Interviewer: The target is an exosome protein from unclassified Methanosphaera.

Target sequence: MIHNISYRTFVYSTEEEENVVKSLNYIFSEPSPVKTITEDHFGNKIFILSEKISKKRFTKDIVKFLNDNLSTEDKKIISDELSRRMDDKGNLFLRFDKQEAYDENLKLTYDGDAIHMRIKIASYPVSKKNATIVAKKIFNFLE

Starting minibinder: MFTEKSLEKGKKRLSKEAYKKIKKLAKKLGEETFWKKVNEIRKKTGNNSLAYALEVLLKIMGV

Here is the predicted structure of the unmutated complex.
């Protein structure tokens, strides 16, 4: 019911990469990120840690983790905002607080400095409507 | 809202080198001026990350 899960997060020059990786290890059982580089308009180098996870064992583990660890408040937020968070290709977008993840707390955030998660939901035919129906079967809080 | 308490909470996620530079800069500028500059950067960039704001501040101040 899920094709893949991908994530992306930044590592700023003021951060230890190891600490950002710790945040990833909390959410993703065996993260193996690709590291790339970008530059802001101030000339600061920023590293991007990203991965696309397609193995069903790992995507199932991540779904179980979300179902088990999201707070009641955050579950309600995702449910209420599901239409905004789902695109026409069946991608569900979530953002998690990077600092909270370092402290082993799963906390939804609106900040750009987050662990960005994209869940590609398998639906036939591909559409926002069909992906929403499938998402409600996968996640225990969407009904 | 940033305070001295917020910087101490961020300490374990900042590199040791960056933390030392930031504490020295904050002492030089004074606490009020330091946080004013940090908050101005967050507003200008539209990025609420303390780590990013501090990176930009160090670049601007030539540290």

Designer: Every structure and binding effect we discuss is computed, not measured.

Interviewer: What do the binder mutations Lys12→Leu, Tyr52→Arg and Leu54→His do?

Designer: Lys12 touches target Asn19, Tyr102 and Asp103; Tyr52 meets target Tyr12, Asp40 and Ile46; Leu54 grazes target Thr14. Predicted binding is weaker. The candidate cannot be placed reliably, so contacts offer no explanation.

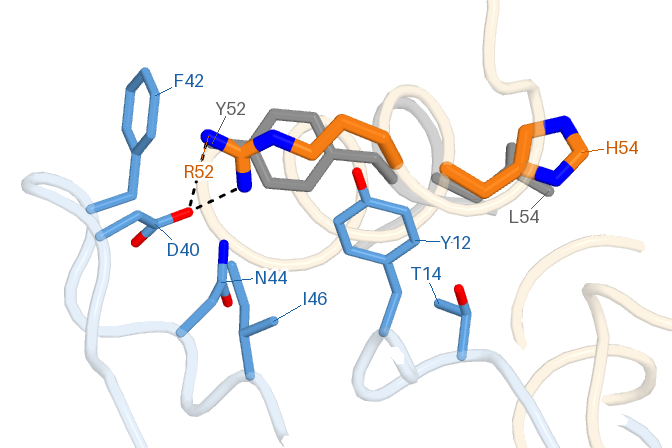
Tyr52→Arg and Leu54→His near target Tyr12, Thr14 and Asp40, with old side chains gray, new ones orange and target residues blue. In every panel, a dashed line is a polar contact in that particular model; the discussion ignores those that don't recur across predictions.

Interviewer: Back on the parent, what about Lys59→Ala?

Designer: Lys59 skims target Phe42, Gly43 and Asn44. The predicted effect is negative. Alanine brushes only Asn44, and binder Thr45 loses Phe42, suggesting that lysine's reach helps.

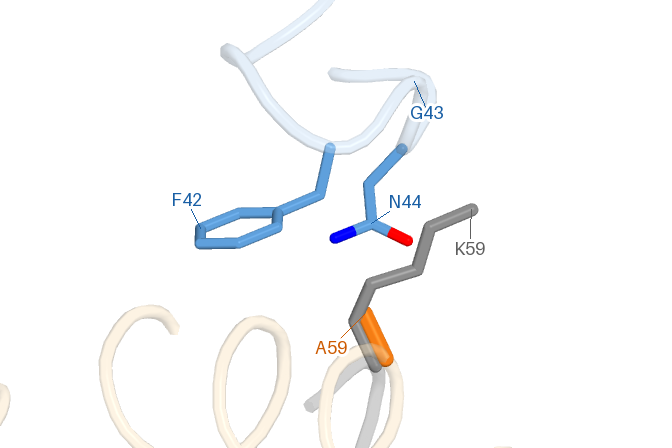
Lys59→Ala beside target Phe42, Gly43 and Asn44.

Interviewer: And Ala18→Glu with Val56→Leu?

Designer: Ala18 rests on target Thr14, Val56 on target Phe42. This is a much poorer predicted binder, with no dependable placement. Either larger side chain might crowd the interface.

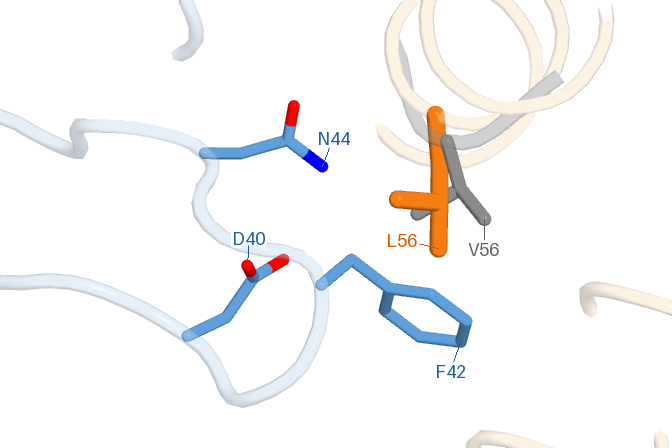
Val56→Leu, overlaid on the parent's pose, near target Asp40, Phe42 and Asn44.

Interviewer: How about Arg13→Glu, Leu14→Phe and Ala18→Leu?

Designer: Arg13 contacts target Glu16, Gln99 and Tyr102; the other two touch target Thr14. Predicted binding is far weaker, and the arrangement is uncertain. Glutamate may suit this acidic surface badly, though its effect isn't isolated.

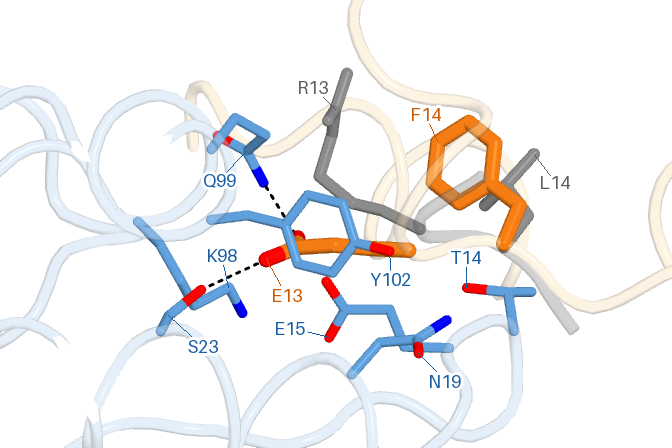
Arg13→Glu and Leu14→Phe near target Thr14, Gln99 and Tyr102.

Interviewer: What comes of Ala51→Pro with Glu55→Gln?

Designer: Ala51 meets target Tyr12, Thr14 and Glu15; Glu55 hydrogen-bonds to target Ser13 and lies by Asn44 and Asp40. This is a better predicted binder and becomes the parent. Proline keeps alanine's contacts, while glutamine retains the Ser13 bonds and adds Tyr12. Proline may steady the start of its helix, but either mutation could be responsible.

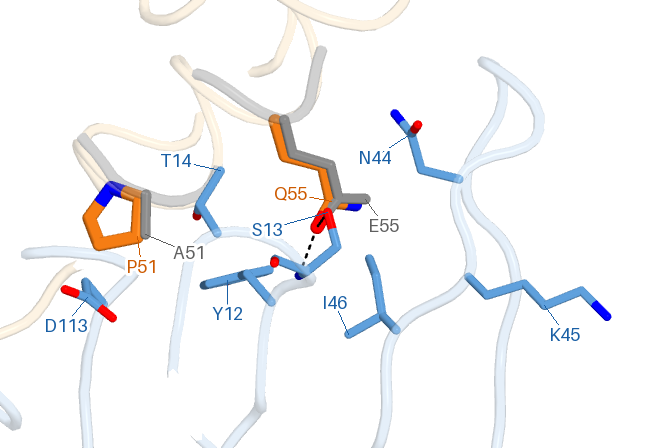
Ala51→Pro and Glu55→Gln near target Tyr12, Ser13, Thr14 and Asn44.

Interviewer: From there, Arg13→His, Ala18→His and Gln55→Glu?

Designer: Arg13 bonds to target Gln99 and Asp103, Ala18 touches target Thr14, and Gln55 meets target Tyr12, Ser13 and Asn44. The predicted effect is negative. His13 gains partners, including target Glu15 and Ser23, but lacks the Asp103 salt bridge, and Glu55 loses Tyr12. Charge may matter more than the added contacts.

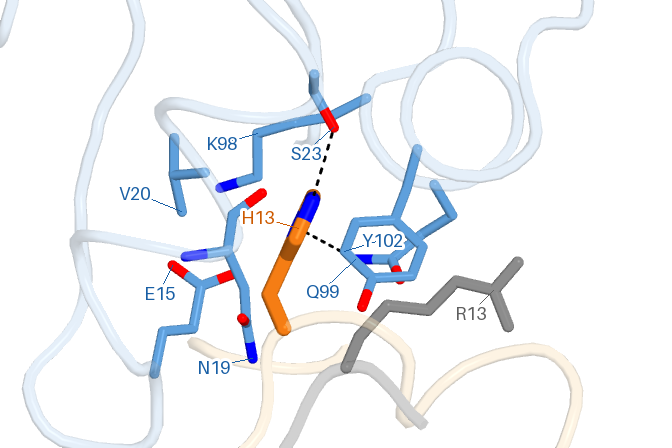
Arg13→His among target Glu15, Ser23, Gln99 and Tyr102.

Interviewer: What about Lys9→Arg, Arg13→Glu and Ala18→Gly?

Designer: Lys9 has no consistent partner, Arg13 holds target Gln99 and Asp103, and Ala18 meets target Thr14. Predicted binding is weaker. Arg9 and Gly18 make no lasting contact, and Glu13 merely leans on Gln99. Losing Arg13's bonds plausibly contributes.

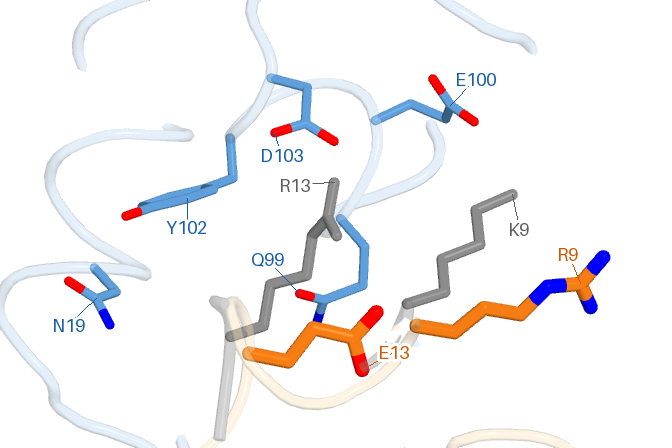
Arg13→Glu and Lys9→Arg near target Gln99, Glu100 and Asp103.

Interviewer: And Lys9→Arg alone?

Designer: Replacing that unengaged lysine leaves predicted binding essentially unchanged, so the parent stays. Arginine forms a salt bridge with target Glu100, perhaps too exposed to water to add much.

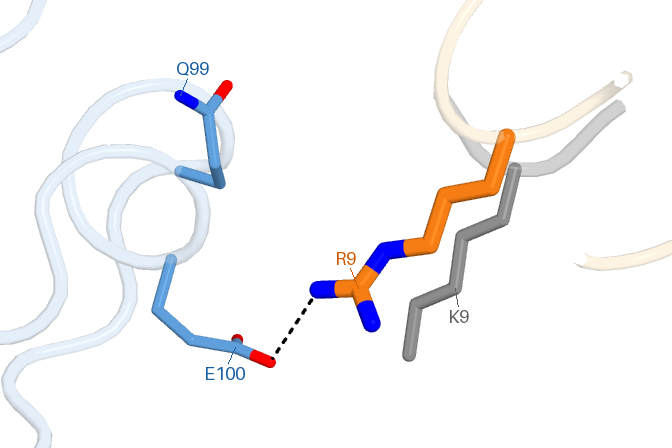
Lys9→Arg beside target Gln99 and Glu100.

Interviewer: What does Ser49→Lys do?

Designer: Ser49 sits against target Asp113. The predicted effect is strongly negative. Lysine pairs with target Asp97 and touches Asp111 and Asp113, but binder Pro51 loses target Tyr12. The longer chain probably disturbs the neighboring fit.

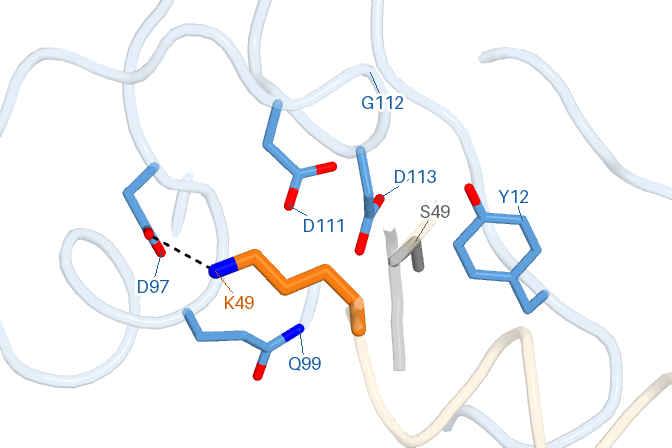
Ser49→Lys near target Tyr12, Asp97, Asp111 and Asp113.

Interviewer: And Ser15→Lys?

Designer: Ser15 shares a backbone hydrogen bond with target Thr14 and touches Glu16. Predicted binding is much stronger, making this the parent. Lysine keeps both contacts, hydrogen-bonds to the backbone of target Ser13 and lies along Thr14 and Glu15. Binder Lys9 also engages target Gln99 and Glu100. The new bond and a positive charge beside two glutamates likely help.

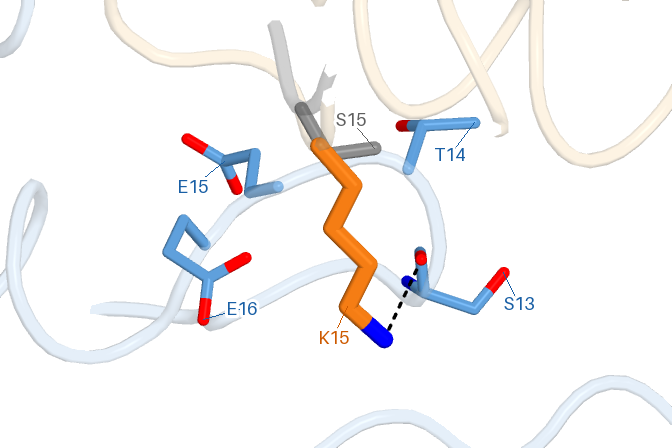
Ser15→Lys beside target Ser13, Thr14, Glu15 and Glu16.

Interviewer: How do Lys9→Arg, Gly10→Ala and Gln55→Asp fare?

Designer: Lys9 contacts target Gln99 and Glu100, Gly10 grazes Gln99, and Gln55 meets target Ser13 and Asn44. The predicted effect is positive, and all three carry forward. Arg9 bridges to target Glu100 and Asp103, Ala10 remains marginal, and Asp55 adds target Thr14 while losing the Ser13 hydrogen bonds. The extra salt bridge may help, but the credit can't be divided.

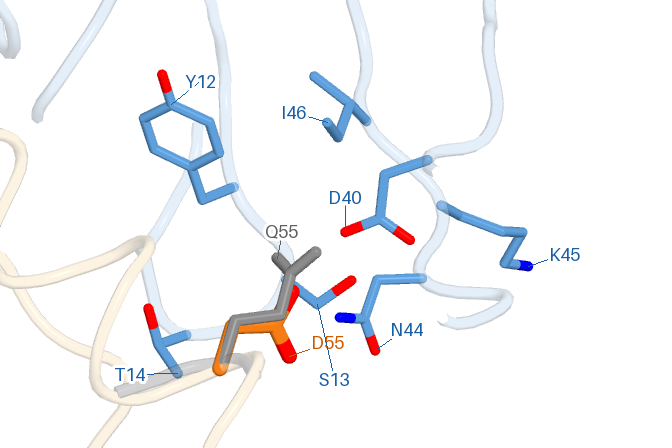
Gln55→Asp near target Ser13, Thr14 and Asn44.

Interviewer: What about Arg13→Lys?

Designer: Arg13 now forms salt bridges with target Glu15 and Asp113, bonds to Glu16 and Gln99, and touches Tyr102. The candidate is a poorer predicted binder. Lysine keeps the packing and the Glu16 backbone bond, but loses both bridges and the Gln99 bond. Arginine's broad, forked tip seems to matter beyond its charge.

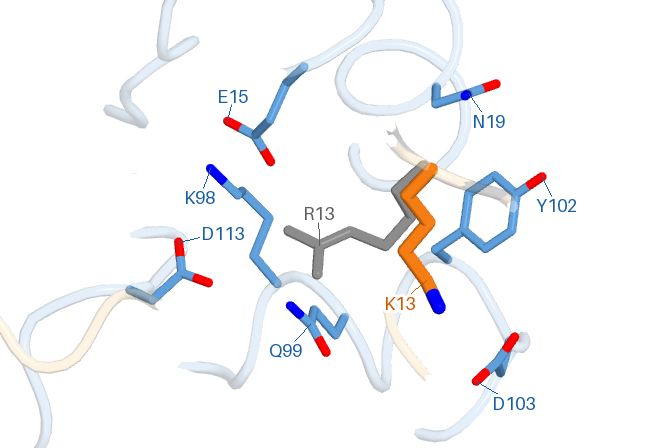
Arg13→Lys among target Glu15, Gln99, Tyr102 and Asp113.

Interviewer: And Lys15→Ile?

Designer: Lys15 runs along the target loop from Ser13 to Glu16. Predicted binding is far weaker. Isoleucine still lies against the loop and keeps the Thr14 backbone bond, so the missing Ser13 bond and positive charge are the likely causes.

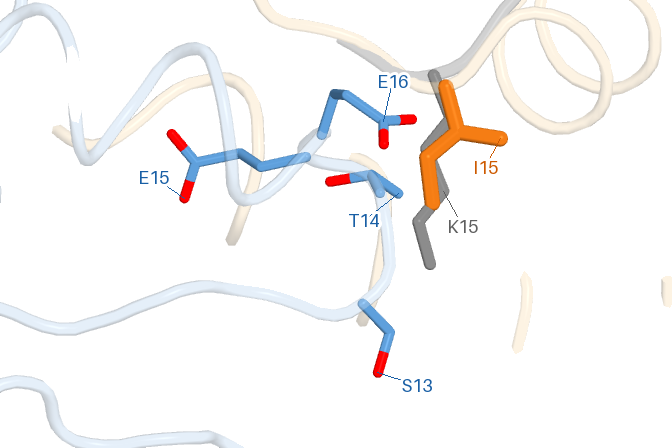
Lys15→Ile beside target Ser13, Thr14, Glu15 and Glu16.

Interviewer: What happens with Asn48→His and Ser49→Tyr?

Designer: Asn48 hydrogen-bonds to target Asp111; Ser49 bonds to target Asp113 and touches Tyr12. The predicted effect is negative. His48 holds Asp111 through a backbone bond. Tyr49 reaches target Glu15 and Lys98, but it no longer bonds to Asp113, nor does binder Arg13. Bulk at 49 may again be disruptive, though His48 could contribute.

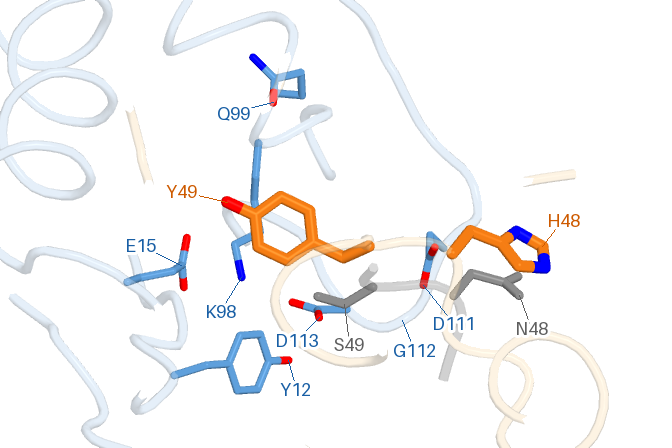
Asn48→His and Ser49→Tyr near target Glu15, Asp111 and Asp113.

Interviewer: How about Leu58→Glu?

Designer: Leu58 only brushes target Thr14. The result is a poorer predicted binder. Glutamate's contact is equally faint, and although binder Lys59 loses target Asn44, the contacts give no clear reason.

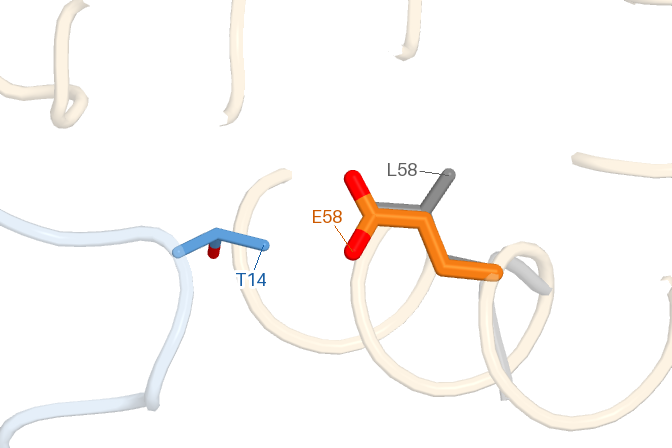
Leu58→Glu beside target Thr14.

Interviewer: And Asp55→Leu?

Designer: Asp55 rests against target Ser13, Thr14 and Asn44. The predicted effect is about neutral, and the parent keeps aspartate. Leucine touches target Tyr12, Thr14 and Asn44, suggesting that packing suffices here.

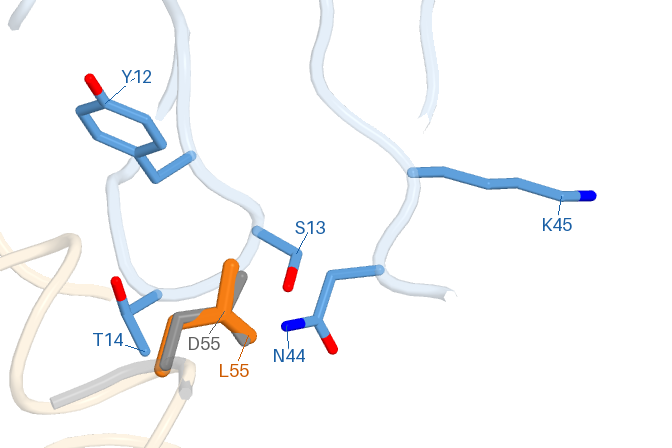
Asp55→Leu near target Tyr12, Ser13, Thr14 and Asn44.

Interviewer: What of Leu54→Tyr, Asp55→Pro and Lys59→Met?

Designer: Leu54 skims target Thr14, Asp55 meets target Ser13, Thr14 and Asn44, and Lys59 spans target Phe42 to Asn44. Predicted binding is much weaker. Tyr54 stays peripheral, Pro55 keeps only Thr14, and Met59 only Phe42, which binder Thr45 and Ile60 lose. Proline this far into the helix may distort it, though the other mutations could share the blame.

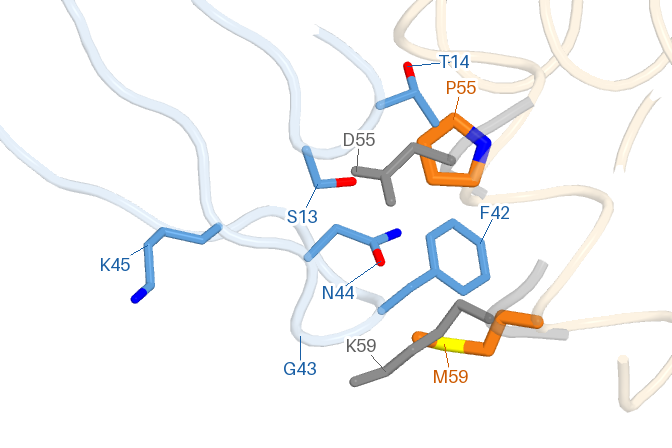
Asp55→Pro and Lys59→Met near target Thr14, Phe42 and Asn44.

Interviewer: And Arg9→Glu, Lys15→Arg and Lys59→Leu?

Designer: Arg9 engages target Gln99, Glu100 and Asp103; Lys15 follows target Ser13 to Glu16; Lys59 covers target Phe42 to Asn44. This is a far poorer predicted binder. Arg15 preserves lysine's contacts and adds a Glu16 salt bridge, but Glu9 disengages, Leu59 keeps only Phe42, and binder Arg13 loses its bridges. That hints at positions 9 and 59 without clearing Arg15.

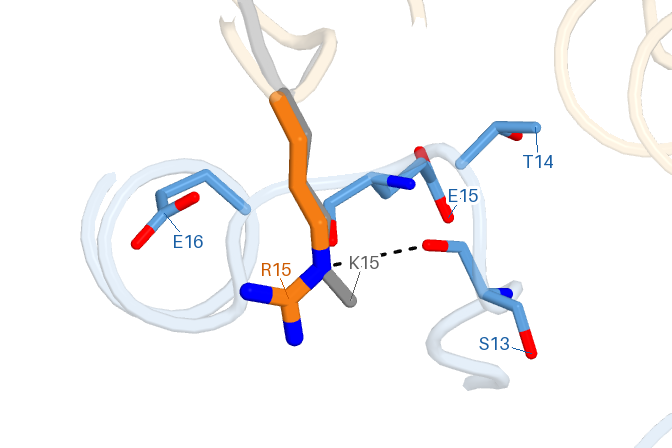
Lys15→Arg beside target Ser13, Thr14, Glu15 and Glu16.

Interviewer: What does Pro51→Glu do?

Designer: Pro51 nestles against target Tyr12 and Glu15, with a backbone bond to Thr14. Predicted binding is weaker. Glutamate loses Tyr12 and sits near target Glu15 and Asp113, which probably repel it. Binder Arg13 also loses its Glu15 bridge.

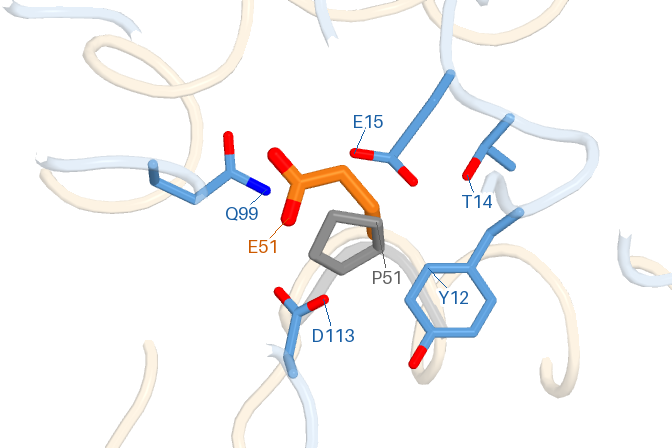
Pro51→Glu near target Tyr12, Glu15 and Asp113.

Interviewer: Which candidate is best overall?

Designer: The one carrying Lys9→Arg, Gly10→Ala, Ser15→Lys, Ala51→Pro and Glu55→Asp. It is a far better predicted binder than the start, with a confidently modelled interface.

Its sequence: MFTEKSLERAKKRLKKEAYKKIKKLAKKLGEETFWKKVNEIRKKTGNNSLPYALDVLLKIMGV

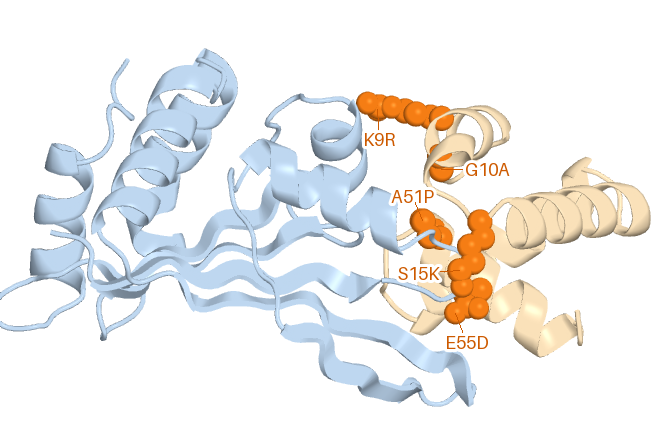
The final complex, with the target pale blue, the binder pale orange and side chains that differ from the start as orange spheres.

Interviewer: So what does this target want from a binder?

Designer: The predictions favor well-placed positive side chains facing its acidic surface. The clearest cases are binder Lys15, along the target's Ser13 to Glu16 loop, and binder Arg13, reaching target Glu15, Gln99 and Asp113. Binder Arg9 can pair with target Glu100 and Asp103, though that swap alone is neutral.

They also favor compact residues at binder positions 49 and 51, serine and proline, beside target Tyr12, and lysine at 59 across target Phe42 to Asn44. Position 55 accepts aspartate or leucine. The best design keeps binder Ala18 on target Thr14, Tyr52 on target Tyr12 and Asp40, and Val56 on target Phe42, although none is tested alone.

They disfavor isoleucine at binder position 15, even the mild change to lysine at 13, bulk at 49, glutamate at 51 or 58, and alanine at 59. Less certainly, they argue against acids at 9 or 13 and proline at 55.